Designing a minibinder for a halobacterial sugar metabolism cluster protein

The target is a sugar metabolism cluster protein from Halobacteria, or possibly one domain of it.

Target sequence: MGSTVIYEDEDTFDDGSRYEMIATGVPKSDDYPEGVKYRFQYMAEDGRTLLRFDNFPDHPNVDRHHYHTPDGVYDDIEYTGLKAHIQEFHTEMDDRRKR

The site centres on a strand, Thr4 to Asp9, and a helix carrying Leu82, Lys83, Ile86 and Gln87. It offers backbone groups for hydrogen bonding, hydrophobic side chains and charges of both signs.

Starting binder, 87 residues: QVKFRSISDREFNRYLELLYEAAKKGEEALKEAVREIVEELKDYLTPDQLEAFILDLLTKVRKKFKAQGISTDMFSRAEDFVSEVLR

Predicted starting complex, target first:
Amino acid sequence: MGSTVIYEDEDTFDDGSRYEMIATGVPKSDDYPEGVKYRFQYMAEDGRTLLRFDNFPDHPNVDRHHYHTPDGVYDDIEYTGLKAHIQEFHTEMDDRRKR
Amino acid sequence: QVKFRSISDREFNRYLELLYEAAKKGEEALKEAVREIVEELKDYLTPDQLEAFILDLLTKVRKKFKAQGISTDMFSRAEDFVSEVLR
């Protein structure tokens, strides 16, 4: 047994876009030194990723905490705590929705 | 090193009910319910994990209060209280 759900949220907006957020507690390891595994994703109606924060180890060319946009993958993001990271995702998603 | 365990859907719903009923009584009862959850889970979740877990619960209770037209002012202070308890 290695994980438990810590945070889960989802919603669909009037234009059909939506977000899905999940964070799980996992044993601390080299892959997950904070003991957290998360994926927060904001998607267009057709499923195209508009913004995703995750710390999955699948991207060896970027830092563990990174984000995705339609333009690429970036790691100029800082993890300071799971609550703060959740709030930052909402802020960035809301900013993109105002355009 | 904390001792890891899963939190079942039944346990999660019990915590929701605890916080919802406490919030109906007022901010002081809500903070006490937060302390009870912290005490139960502090050996199984890190402070970072537990803070976010209680944030999830509080957000869900806040949404229920908002849907009922009840003031949600206490929830921001409860969220700050969680962070202070876990500091």

The binder's third helix spans the target's strand and helix, while its N-terminal loop lies beside the target's first residues. All structures and effects on binding here come from computational prediction, and none is measured. Mutations always refer to the binder, and each variant is compared with the parent sequence, meaning the best design so far.

Q: If A52S were made, would you expect a stronger or weaker binder?

A: Weaker, by prediction, so the parent sequence stays. Binder Ala52 rests against target Leu82, whereas the serine variant cannot be placed reliably on the target. A hydroxyl is probably unwelcome beside this hydrophobic side chain.

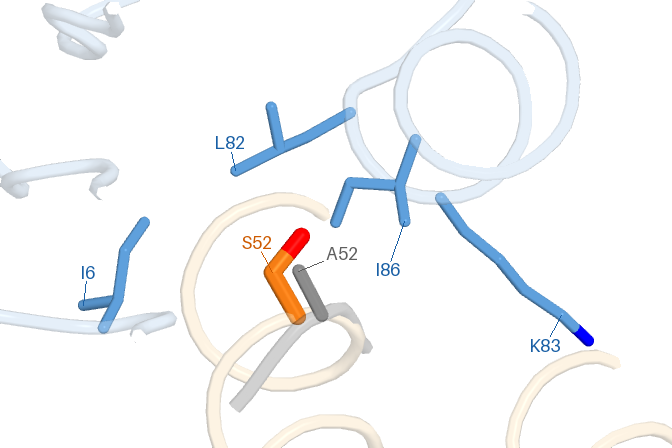
A52S, with the old side chain in gray, the new one in orange and target Ile6, Leu82, Lys83 and Ile86 in blue. These views use one predicted model apiece and draw its polar contacts as dashes; some don't hold up in repeat predictions, and the text doesn't count them.

Q: Might you tell me whether R5H weakens or strengthens predicted binding?

A: It weakens predicted binding and is dropped. Binder Arg5 only grazes target Thr4, yet with histidine the arrangement of the complex becomes uncertain. So light a contact does not explain the loss.

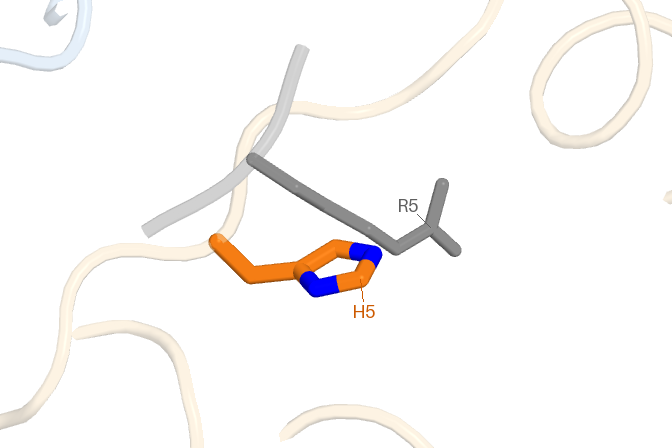
R5H, with no target residue near enough to be drawn.

Q: How would you characterise the binding outcome of D48Q, E51D and L55V?

A: Predicted binding is greatly impaired, and the parent sequence stands. Binder Asp48 hydrogen-bonds to target Tyr79 and the Leu82 backbone, binder Glu51 leans on target Lys83, and binder Leu55 nestles among target Tyr7, Lys83 and Ile86. The variant has no dependable bound structure, and the blame cannot be divided among its mutations.

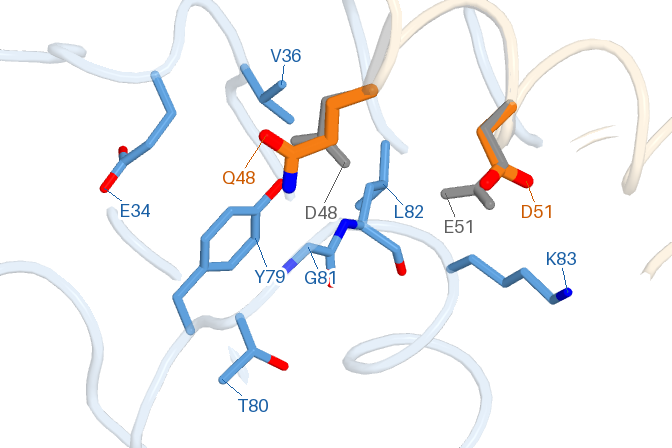
D48Q and E51D laid onto the parent's pose, with target Tyr79, Gly81, Leu82 and Lys83.

Q: Can D48E with F53I be regarded as beneficial for engaging the target?

A: No, the pair is predicted to be very detrimental and is discarded. No clear binding mode emerges. Glutamate keeps the charge of binder Asp48 but may overshoot its hydrogen-bond partners, while isoleucine may cover target Ile6 less well than binder Phe53 does.

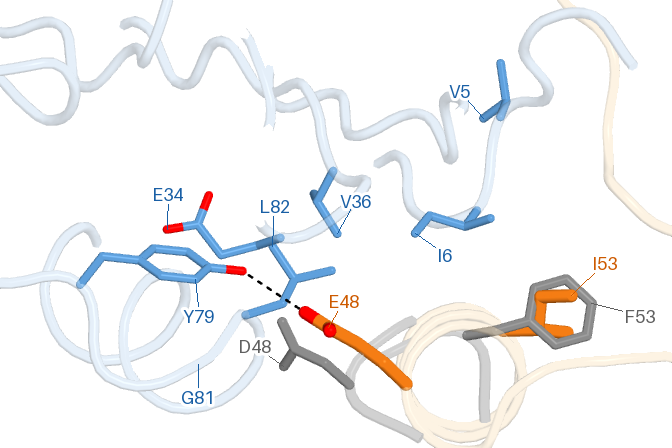
D48E and F53I, with target Ile6, Val36, Tyr79 and Leu82.

Q: If D56N were made, would you call the result a stronger or weaker binder?

A: Stronger, as computed, and D56N enters the parent sequence. Binder Asp56 lies against target Tyr7. Asn56 keeps that contact and adds a hydrogen bond to the backbone of target Ile6, while binder Lys63 gains one to the backbone of target Glu10. Unlike a carboxylate, an amide can donate a hydrogen bond, which plausibly suits the strand's backbone.

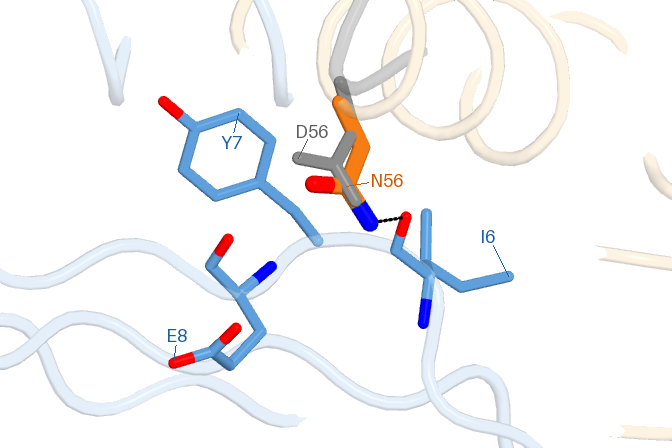
D56N, with target Ile6, Tyr7 and Glu8.

Q: Could you tell me whether R5T with D48H makes a weaker or stronger binder?

A: A much weaker one is predicted, so neither is kept. The variant finds no convincing position on the target. Binder Arg5 merely brushes target Thr4, so replacing the hydrogen-bonded binder Asp48 is the likelier cause, though this is not isolated.

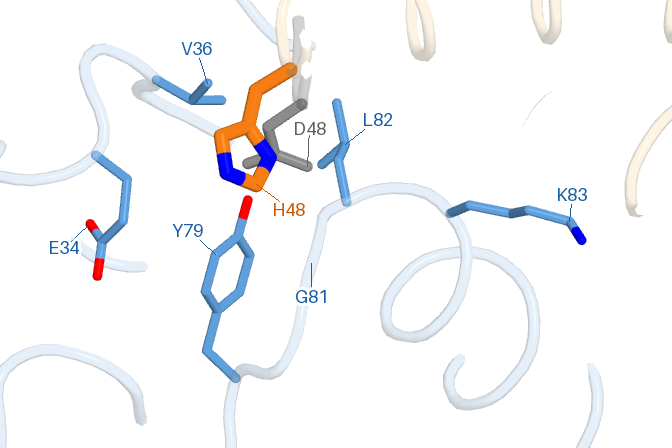
D48H, with target Tyr79, Gly81, Leu82 and Lys83.

Q: How would you characterise the binding outcome of E51D alone?

A: Modelled binding improves, and E51D is carried forward. Binder Glu51 touches target Lys83, and Asp51 adds a salt bridge to that contact. Binder Phe4 also regains contact with target Val26. The shorter acid may hold its charge in a better place, which suggests that the earlier triple variant suffers from D48Q, L55V or both.

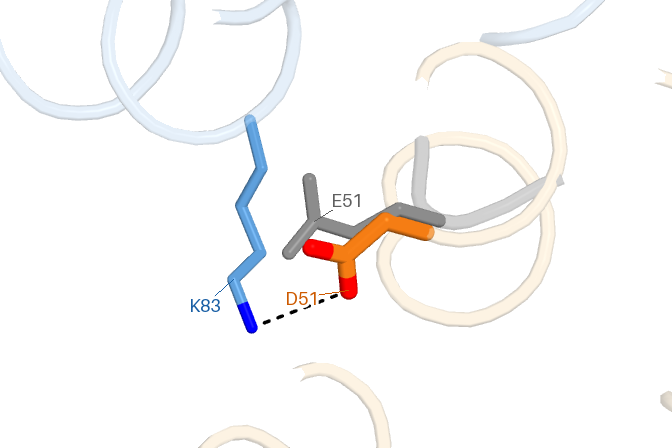
E51D, with target Lys83.

Q: Can F4P, S6E and D51E together be regarded as beneficial?

A: No, they are predicted to be inconsequential, and the parent sequence stays. Binder Phe4 sits against target Gly25 and Val26, whereas Pro4 only skims target Met1. Binder position 6 stays marginal, Glu51 loses the salt bridge, and Ile7 gains contact with target Thr4. Gains and losses may cancel.

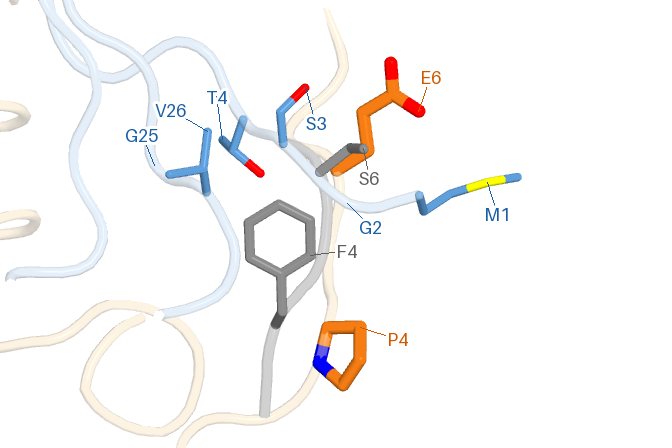
F4P and S6E, with target Met1, Thr4, Gly25 and Val26.

Q: If L55A and E79L were made, would you expect a stronger or weaker binder?

A: Far weaker in the prediction, so both are dropped. Binder Leu55 spans target Tyr7, Lys83 and Ile86, but alanine scarcely reaches Lys83. Binder Asn56 loses its hydrogen bond to target Ile6, and binder Phe4 leaves target Val26. Binder position 79 keeps its backbone hydrogen bond to target Lys83, so the lost bulk at 55 is the main suspect.

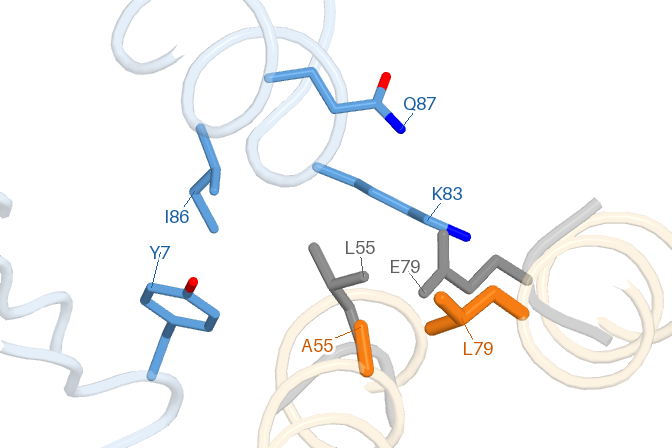
L55A and E79L, with target Tyr7, Lys83, Ile86 and Gln87.

Q: Might you tell me whether L55I with S83Y weakens or strengthens the binder?

A: Computed binding is much weaker, and the pair is set aside. No trustworthy complex results. Isoleucine branches nearer the backbone than binder Leu55 and may fit its space poorly, while tyrosine may disrupt the hydrogen bond from binder Ser83 to target Lys83.

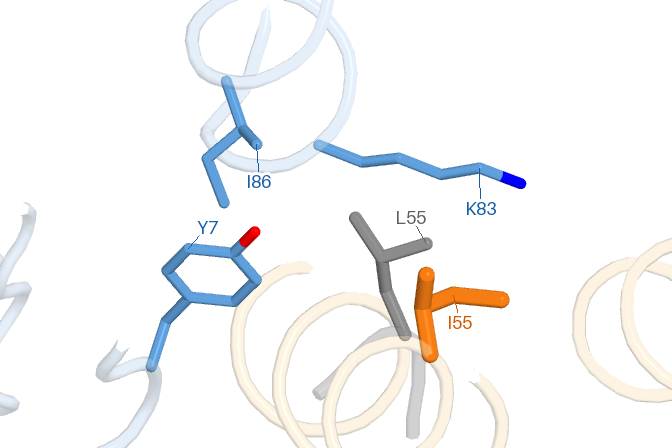
L55I, with target Tyr7, Lys83 and Ile86.

Q: How would you characterise the binding outcome of L55V alone?

A: Predicted binding is severely impaired, so binder Leu55 stays. Valine still meets target Lys83 but loses Tyr7 and Ile86. This single mutation suggests that the position needs enough reach to touch the target's strand and helix together.

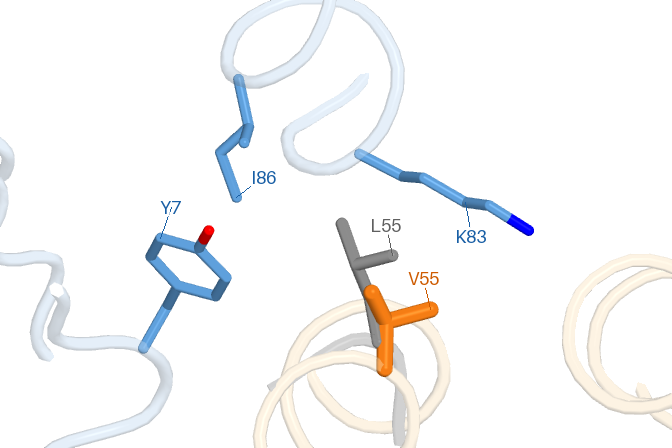
L55V, with target Tyr7, Lys83 and Ile86.

Q: Can F4S with F53S be regarded as beneficial for engaging the target?

A: No, the modelled effect is highly detrimental, and neither is retained. Binder position 4 lets go of target Gly25 and Val26, and binder Ser53 hardly reaches target Ile6. Binder Ser83 loses its hydrogen bond, although Asn56 gains one to the backbone of target Glu8. Since an earlier variant tolerates losing binder Phe4, uncovering target Ile6 is probably the greater cost.

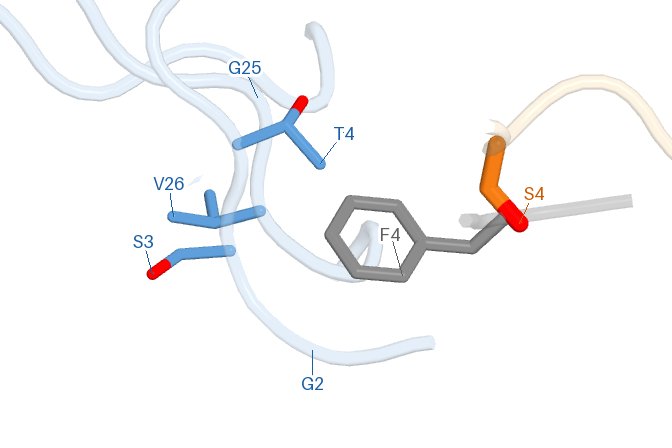
F4S, with target Gly2, Ser3, Thr4, Gly25 and Val26.

Q: If F4Q, M74I and R87Q were made, would you call the result stronger or weaker?

A: Stronger, by prediction, and all three join the parent sequence. Binder Gln4 trades the ring's packing against target Gly25 and Val26 for glancing contacts with Gly2, Ser3, Thr4 and Gly25. Binder positions 74 and 87 have no lasting contact with the target before or after. The contacts leave this gain unexplained.

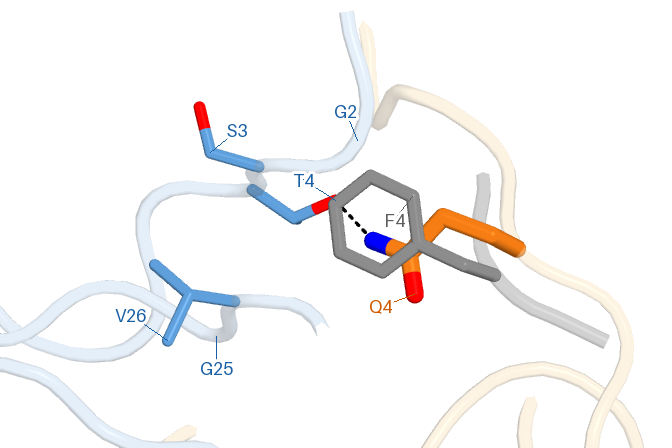
F4Q, with target Gly2, Ser3, Thr4, Gly25 and Val26.

Q: Could you tell me whether D51E with N56R makes a weaker or stronger binder?

A: A weaker one is expected, so the parent sequence holds. Binder Glu51 keeps the salt bridge to target Lys83 this time. Binder Arg56 stays against target Tyr7, pairs with Glu8 and bonds to the backbone of Val5 in place of Ile6. However, binder Arg5, Gln49 and Lys60 lose hydrogen bonds to target Thr4, Gly35 and Glu8, respectively. Accommodating the long arginine may disturb the surrounding interface.

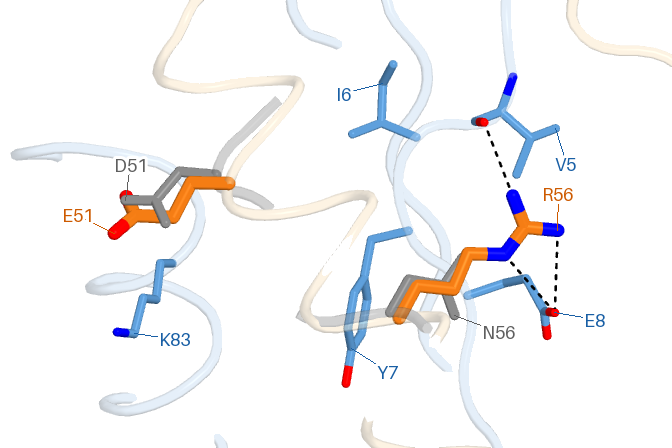
N56R and D51E, with target Val5, Ile6, Tyr7, Glu8 and Lys83.

Q: How would you characterise the binding outcome of L55F with K63R?

A: Computed binding improves, and both are carried forward. Binder Phe55 keeps leucine's contacts with target Tyr7, Lys83 and Ile86 and extends to target Gln87. Binder Arg63 keeps the salt bridge to target Asp9 and exchanges a hydrogen bond to the Glu10 backbone for one to Tyr19. Binder Leu45 also returns to target Ile6. The broader ring, the guanidinium group or both could be responsible.

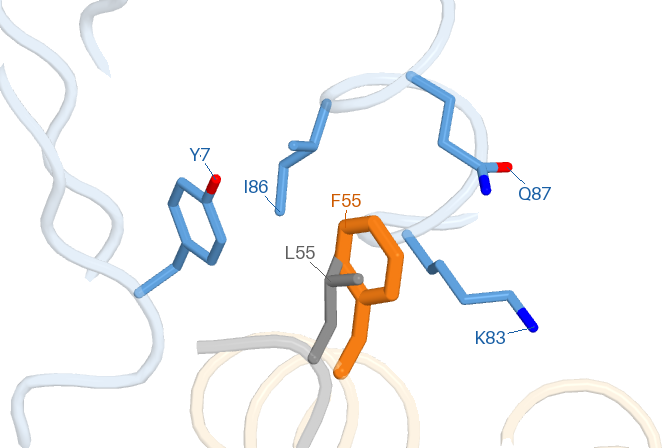
L55F, with target Tyr7, Lys83, Ile86 and Gln87.

Q: Can D51W be regarded as beneficial for engaging the target?

A: No, it is predicted to be very detrimental, and binder Asp51 stays. Tryptophan touches target Lys83 but cannot form the salt bridge. Binder Leu45 leaves target Ile6, and binder Asp48 and Gln49 lose their bonds to target Tyr79 and Gly35. New contacts from binder Asp48, Ala52 and Asn56 do not compensate. Lost charge and added bulk may both contribute.

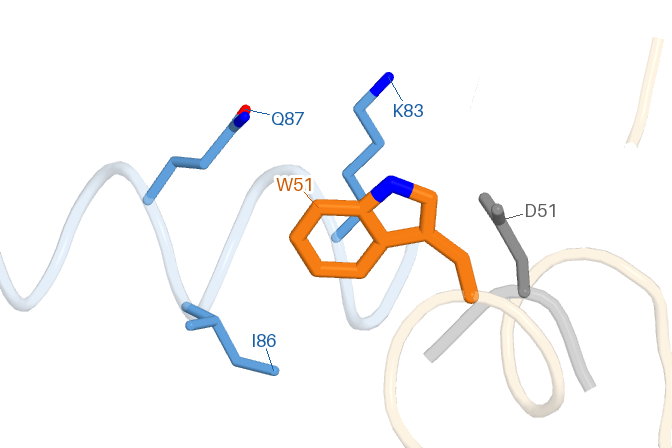
D51W, with target Lys83, Ile86 and Gln87.

Q: If A52L were made, would you expect a stronger or weaker binder?

A: Far weaker, as modelled, so it is dropped. Binder Ala52 fits against target Leu82, and with leucine the binder has no reliable placement. Together with A52S, this suggests a tight space suited to a small, nonpolar side chain.

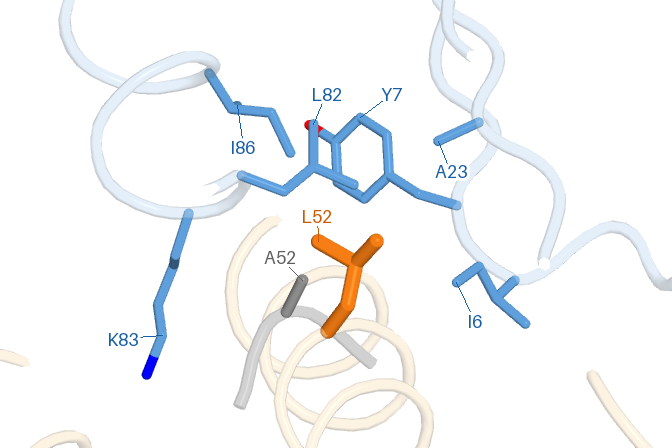
A52L, with target Ile6, Tyr7, Leu82 and Ile86.

Q: Might you tell me whether R5H weakens or strengthens the present parent sequence?

A: Neither; predicted binding is about equivalent, and binder Arg5 stays. Both residues hydrogen-bond to target Thr4 through their own backbone, which needs no particular side chain. The same mutation harms the starting design, so its effect appears to depend on the surrounding sequence.

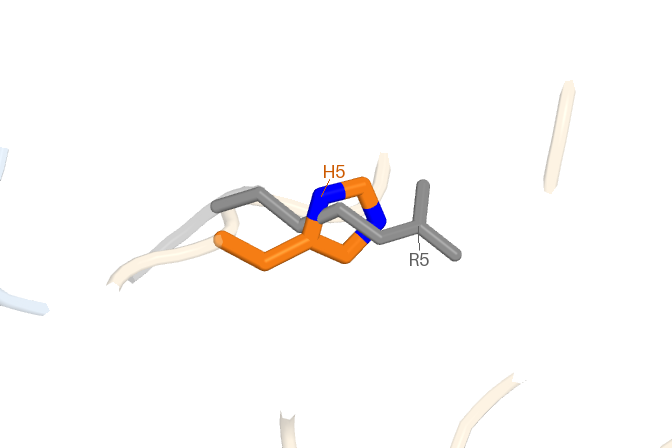
R5H, with no target residue close enough to appear.

The best design carries F4Q, E51D, L55F, D56N, K63R, M74I and R87Q. It is predicted to bind far better than the starting design, and its interface is modelled with confidence.

Final sequence: QVKQRSISDREFNRYLELLYEAAKKGEEALKEAVREIVEELKDYLTPDQLDAFIFNLLTKVRRKFKAQGISTDIFSRAEDFVSEVLQ

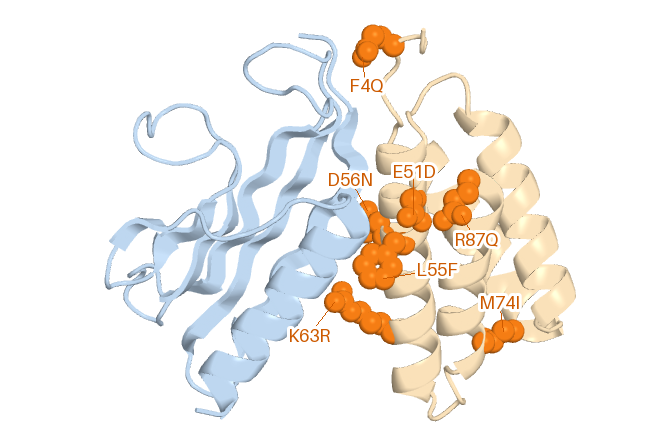
The final complex, with the target in pale blue, the binder in pale orange and side chains that differ from the start as orange spheres.

The predictions favor an interface carried by the binder's third helix. Its hydrophobic centre has a small Ala52 against target Leu82, Phe53 over target Ile6, and leucine or phenylalanine at 55 reaching both target Tyr7 and Ile86. Around that centre they favor binder Asp51 beside target Lys83 and binder Asn56 against the strand backbone, each supported by a single mutation. Binder Asp48, bonded to target Tyr79 and the Leu82 backbone, and binder Arg63, paired with target Asp9, are supported only by combined mutations, as are Phe53 and Phe55. The binder's N-terminal loop appears more tolerant, depending on context.

The predictions argue against serine or a bulky residue at binder position 52, short or beta-branched side chains at 55, and tryptophan at 51. They also suggest caution in replacing Asp48, shrinking Phe53 or placing arginine at 56.